The site on this target, a bacterial ParB/Sulfiredoxin domain-containing protein, mixes greasy side chains with arginines and small polar groups, mostly on loops. A binder, here a nanobody, has to cover the hydrocarbon without stranding the polar groups away from water. The structures and binding effects below are a model's presumably reasonable guesses, and none is measured.

Target: MKPPLRRIHSDQTLEAGSNGVALEYWRKQPTDDIVNSLQPGQPEPLTVTSDGRILNGNTRIKVLEERGFDVNSLPREVLP

Starting nanobody: EVQLVESGGGLVQAGGSLRLSCVASGITVEESLLAWYRQPPGNERDWVATIYYSFLNYADSVKGRFTVSRDNAKNTLYLQMNSLEPEDTATYYCWDADNDIWGQGTLVTVSS

Numbering runs sequentially along each chain, without an antibody scheme. Every substitution is in the binder, and each candidate is compared with the working design, the best one so far.

Q: What is the net effect on binding of Y52->F + F55->Y?

A: A predicted loss. In CDR2, F52 gives up tyrosine's hydrogen bond to the target's P80 backbone and its contact with L79. Y55 gains a hydrogen bond to the target's L55 backbone but leaves N56. Moving the hydroxyl between rings seems a poor trade.

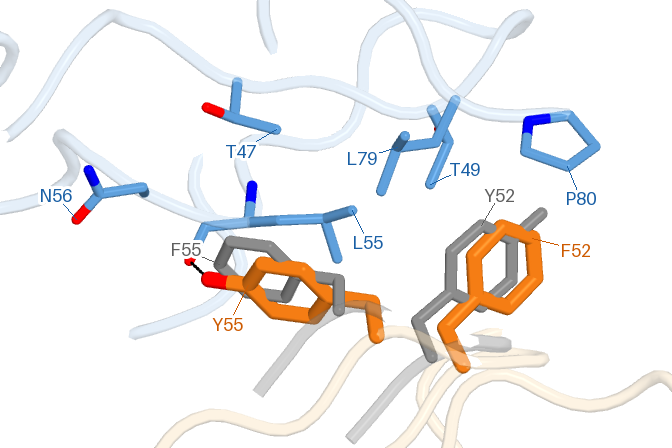
Y52->F + F55->Y near target T49, L55, L79 and P80, with old side chains gray, new ones orange and target residues blue. Dashes in these pictures mark polar contacts in a single prediction; the text goes by what most predictions agree on, which may be fewer bonds.

Q: True or false: Y52->F + F55->E binds about as well as the working design?

A: False; it is predicted to bind far worse, with no reliable pose. Only position 55 differs from the previous candidate, suggesting that a carboxylate cannot replace a ring against the target's greasy L55 and L79.

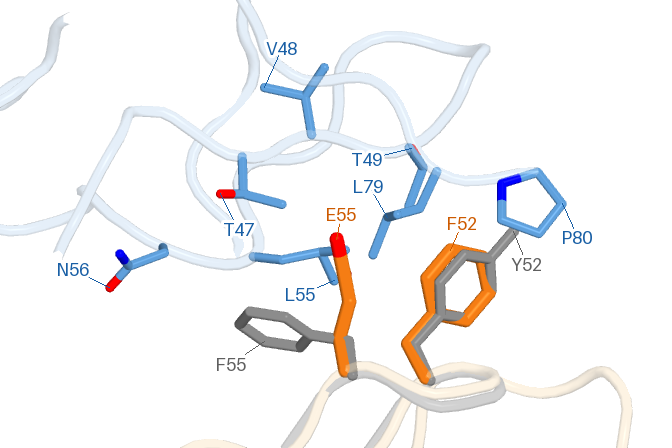
Y52->F + F55->E overlaid on the earlier pose, near target L55, L79 and P80.

Q: Would Y53->N + F55->T make the complex more or less stable?

A: Much less stable, the model predicts, and it cannot place the binder confidently. Y53 covers the target's P80, and F55 covers T47, L55, N56 and L79. Small polar replacements probably leave too much of this surface bare.

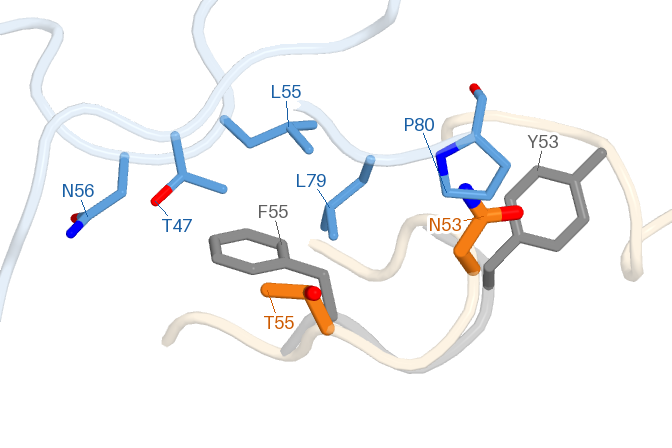
Y53->N + F55->T overlaid on the earlier pose, near target L55, L79 and P80.

Q: What does T28->D + S54->R do to binding overall?

A: It gives a predicted gain and becomes the working design. Neither position, in CDR1 and CDR2 respectively, touches the target steadily before or after. Y52 even loses its hydrogen bond to target P80, and F55 its contact with target T47. The contacts do not explain the gain.

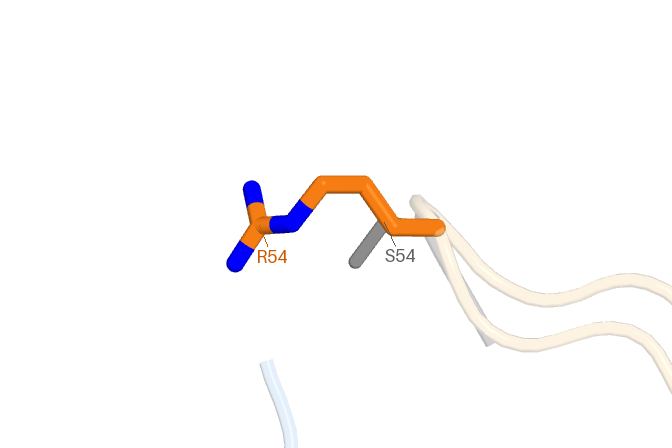
S54->R, with no target residue close enough to draw.

Q: T50->I + Y52->G leaves binding about unchanged: true or false?

A: False; predicted binding is far weaker, and the pose is uncertain. CDR2's T50 only grazes the target's I8 and H9, whereas Y52 lies across T49, L55, L79 and P80. Glycine removes that whole ring, the likelier cause.

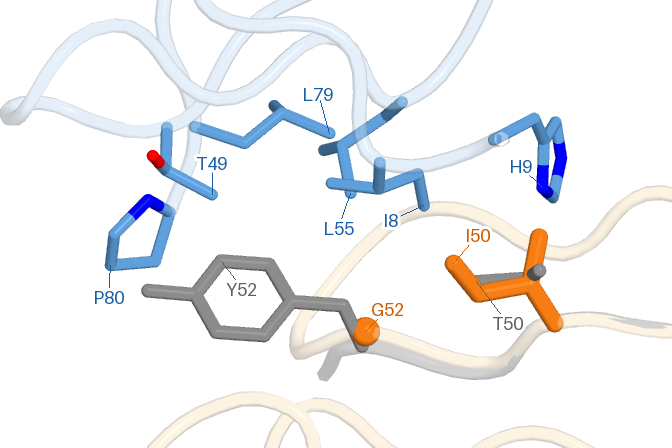
T50->I + Y52->G overlaid on the earlier pose, near target I8, H9, L55 and P80.

Q: Is the complex more or less stable with Y52->T + W95->F?

A: Far less stable in the prediction, with no settled pose. Threonine is probably too short to span Y52's patch. In CDR3, W95 only brushes the target's I8, but shrinking it may also cost something.

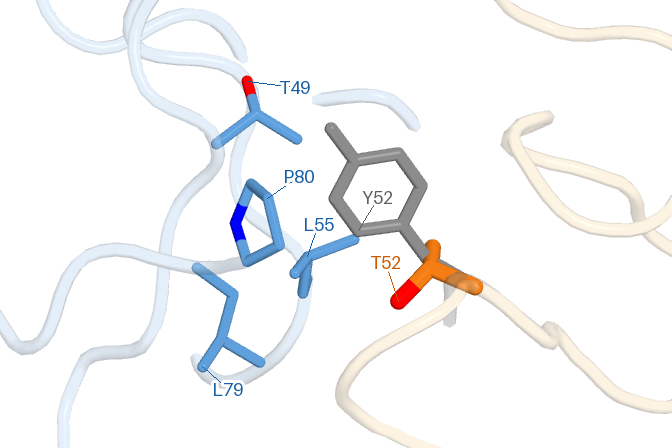
Y52->T overlaid on the earlier pose, near target T49, L55, L79 and P80.

Q: What is the net effect of F55->Y + D98->Q?

A: A large predicted loss of binding, without a dependable pose. Neutral glutamine cannot keep the salt bridge from CDR3's D98 to the target's R53. Y55 still allowed docking in the first candidate, so the missing charge is suspect, though both substitutions may hurt.

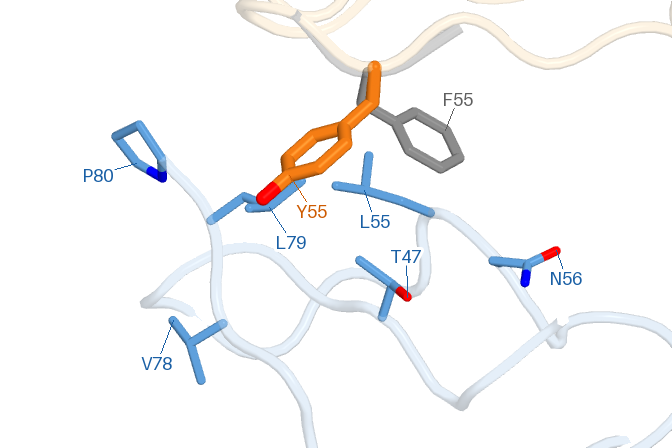
F55->Y overlaid on the earlier pose, near target L55, N56 and L79.

Q: True or false: Y52->L + A59->V and the working design bind about equally?

A: False; the candidate is modelled as far weaker and has no clear placement. CDR2's A59 has no steady contact to lose. Leucine keeps position 52 greasy, so the flat shape and reach of Y52 may matter too.

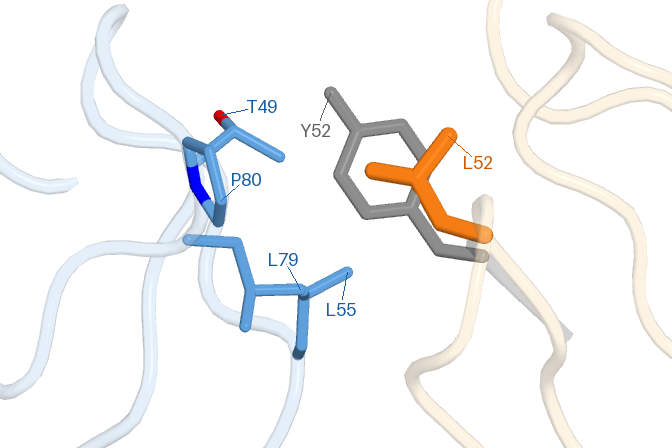
Y52->L near target T49, L55, L79 and P80.

Q: Would Y53->R + N57->Y raise or lower the complex's stability?

A: Lower it, by prediction. The new arginine trades packing on the target's P80 for a hydrogen bond to its backbone. In CDR2, Y57 rests on the target's L55 and N56, which N57 only grazed, but F55 loses both. One ring seems to displace the other.

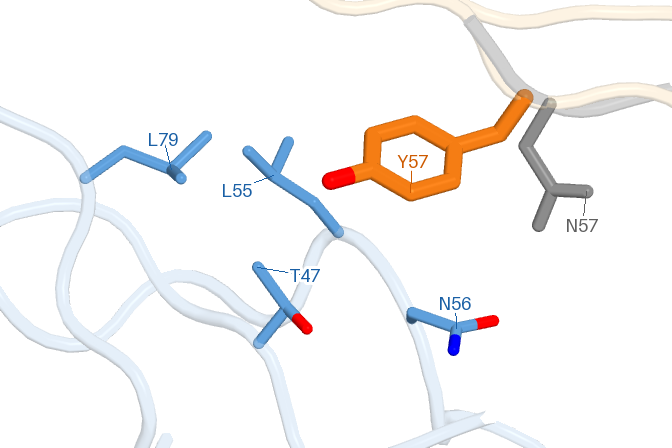
N57->Y near target T47, L55, N56 and L79.

Q: How does L33->G + Y53->A affect binding on balance?

A: The predicted loss is large, and no convincing pose emerges. CDR1's L33 sits against the target's I8 and L55, and Y53 against P80. Cutting back both side chains presumably removes nonpolar contact in two places.

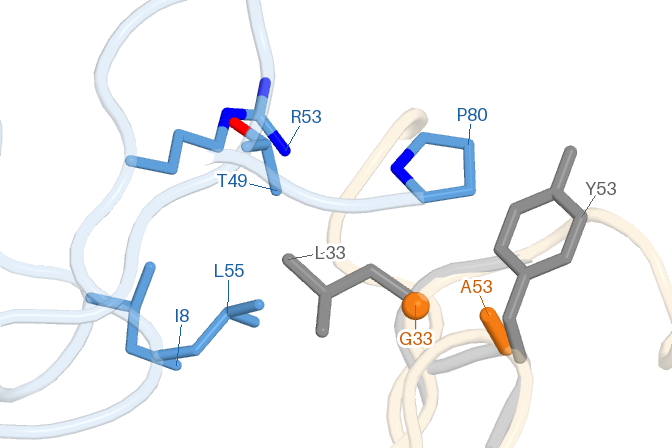
L33->G + Y53->A overlaid on the earlier pose, near target I8, L55 and P80.

Q: L33->V + W95->I makes little difference to binding: true or false?

A: False; expected binding is far weaker, with the docking unresolved. Both positions stay hydrophobic but shrink, which may leave a gap around the target's I8, their shared neighbor.

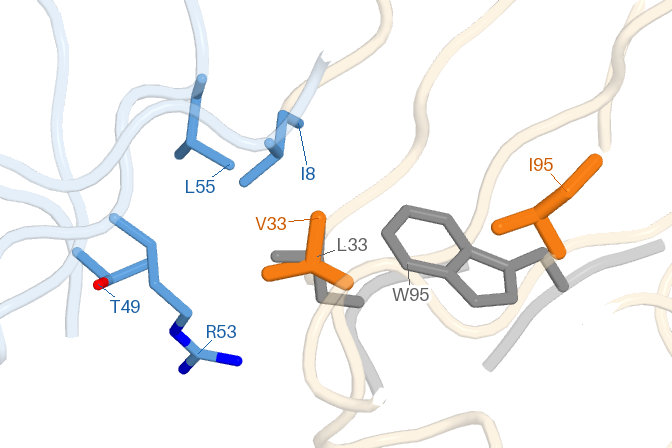
L33->V + W95->I near target I8, T49, R53 and L55.

Q: With A59->Q + A97->D, is the complex more or less stable?

A: Much more stable, as computed, and this becomes the working design. Q59 reaches the target's S18, where alanine had no steady contact. In CDR3, A97 merely brushed the target's R53, while D97 forms salt bridges with both R6 and R53. Charge pairing plausibly drives the gain, though Q59 may share the credit.

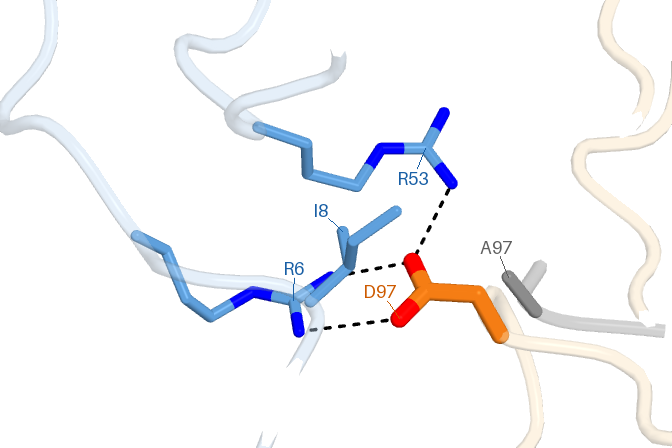
A97->D near target R6, I8 and R53.

Q: What net change in binding follows L33->F + D98->E?

A: A large predicted loss, with no trustworthy pose. Phenylalanine adds bulk where L33 meets the target's I8, R53 and L55. Glutamate keeps D98's charge, but its extra carbon may misalign the salt bridge to target R53.

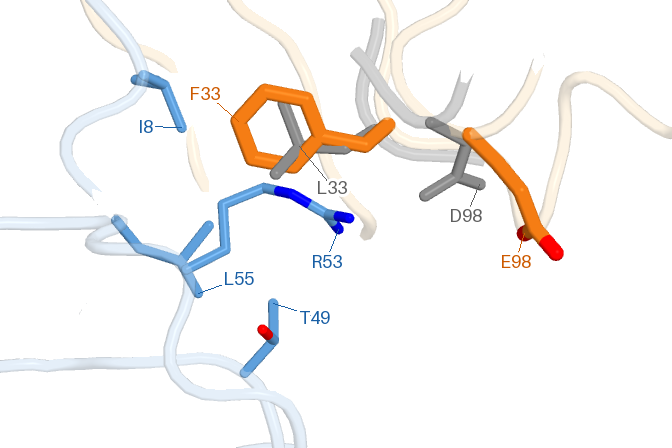
L33->F + D98->E near target I8, T49, R53 and L55.

Q: True or false: T50->R + Y53->H binds about as well as the working design?

A: False; it is predicted to bind far worse. Unlike the barely engaged T50, R50 lies against the target's I8, H9 and L55, hydrogen bonding to H9 and the L55 backbone. H53 still touches target P80. The contacts alone do not explain the loss, though burying a positive charge could outweigh the new bonds.

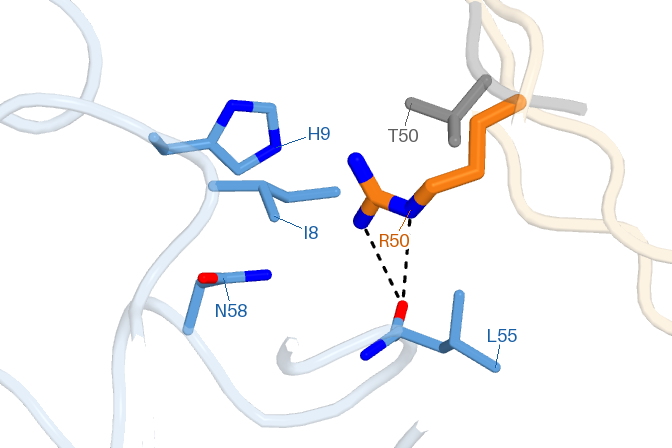
T50->R near target I8, H9, L55 and N58.

Q: Would F55->I + Q59->A leave the complex more or less stable?

A: Far less stable, the model suggests. I55 keeps the target's L79 but loses L55 and N56, and returning to A59 forfeits the contact with target S18. A branched side chain seems to cover less than the ring does.

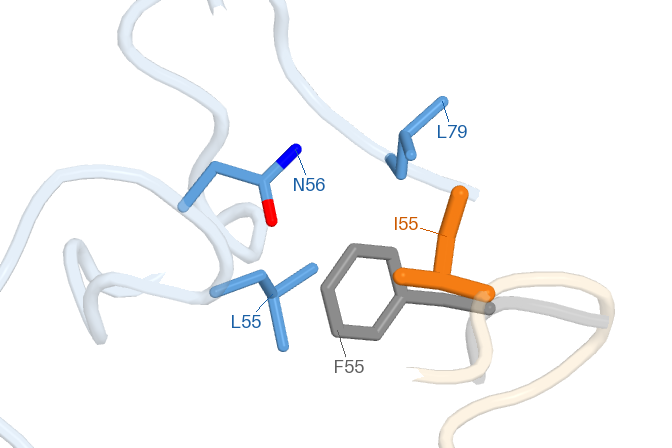
F55->I near target L55, N56 and L79.

Q: What is the overall effect of F55->L + D98->M?

A: Predicted binding drops sharply, and the pose is in doubt. The candidate removes both the ring on the target's L55, N56 and L79 and a charge paired with R53. Either loss could be responsible.

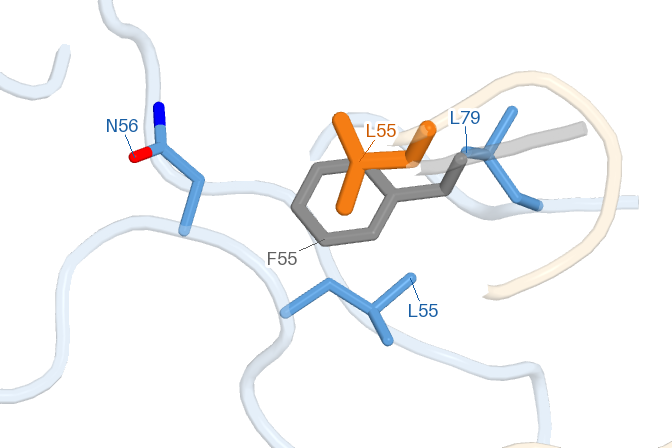
F55->L near target L55, N56 and L79.

Q: L33->F + F55->H matches the working design in binding: true or false?

A: False; modelled binding is far weaker. F33 adds the target's T49 to leucine's contacts, while the smaller, more polar H55 loses target N56. Other contacts shift: binder D46 gains a hydrogen bond to target N19, but binder E44 loses one to Q12, and Y52 leaves target L55. The extra bulk may be pushing the binder into a poorer fit.

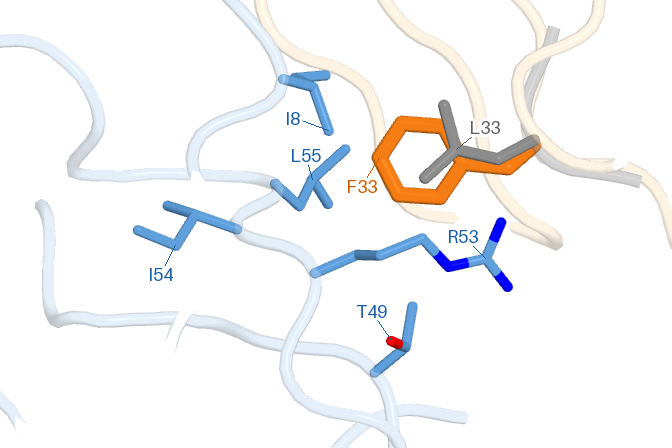
L33->F near target I8, T49, R53 and L55.

Q: Does T50->S + F55->I make the complex more or less stable?

A: Much less stable by computation, with no firm placement. Serine drops a methyl group near the target's I8 and H9. Isoleucine covered little of F55's patch in an earlier candidate and may fall short again.

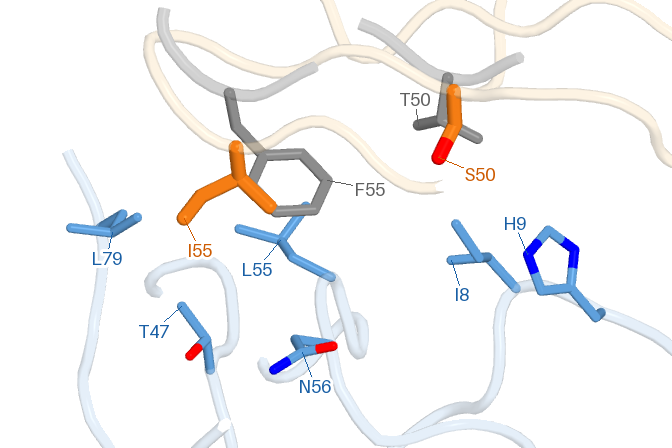
T50->S + F55->I near target I8, H9, L55 and L79.

Q: What is the net effect on binding of E31->T + L33->I?

A: A predicted gain, so both substitutions are kept. CDR1's position 31 has no steady contact either way. I33 retains the target's I8, R53 and L55 and adds T49, while framework Y37 gains a hydrogen bond to target T13. Isoleucine may fit better by changing shape without adding bulk, although T31 could contribute.

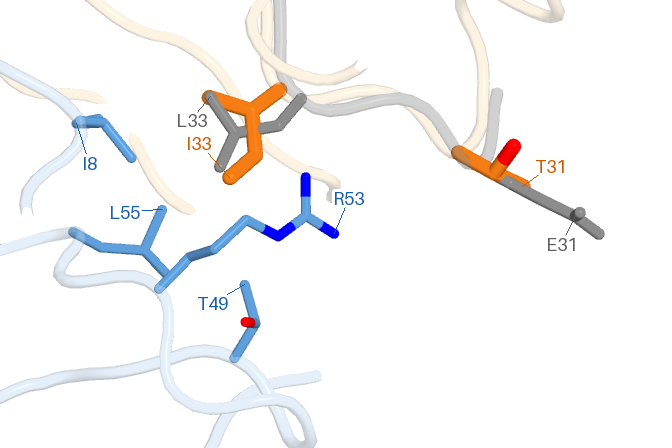
E31->T + L33->I near target I8, T49, R53 and L55.

This last candidate is the best overall. It carries T28->D + E31->T + L33->I + S54->R + A59->Q + A97->D and is predicted to bind far better than the starting nanobody, with a confidently modelled interface.

Final design: EVQLVESGGGLVQAGGSLRLSCVASGIDVETSILAWYRQPPGNERDWVATIYYRFLNYQDSVKGRFTVSRDNAKNTLYLQMNSLEPEDTATYYCWDDDNDIWGQGTLVTVSS

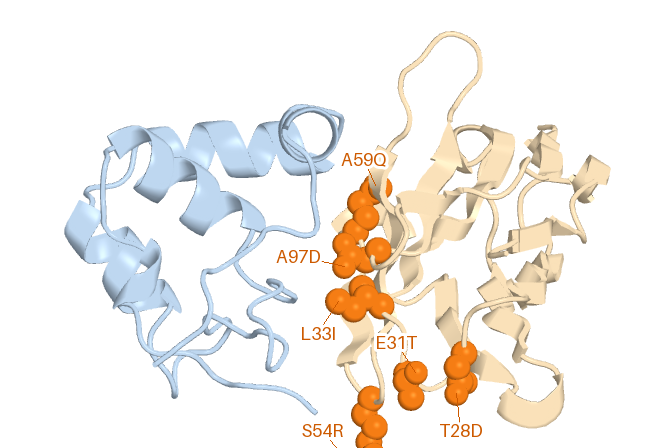
The final complex, with the target pale blue, the binder pale orange and side chains that differ from the start as orange spheres.

The predictions favor aromatic rings in CDR2: Y52 across the target's T49, L55, L79 and P80, Y53 on P80, and F55 on L55, N56 and L79. They favor a medium-sized aliphatic side chain at binder position 33, with W95 beside it on the target's I8, and aspartates at 97 and 98 facing the target's R6 and R53. Binder Q59 meets target S18, while framework Y37 and W47, never varied, meet T13 and H9.

Because substitutions come in pairs, lessons about single positions are inferences. The pattern argues against shrinking the rings or making them more polar, changing the size of residue 33, altering D98, or adding bulk at 50 and 57. For this target, the model prefers intact nonpolar packing with acidic partners for the arginines, and extra hydrogen bonds alone do not make up for disturbing it.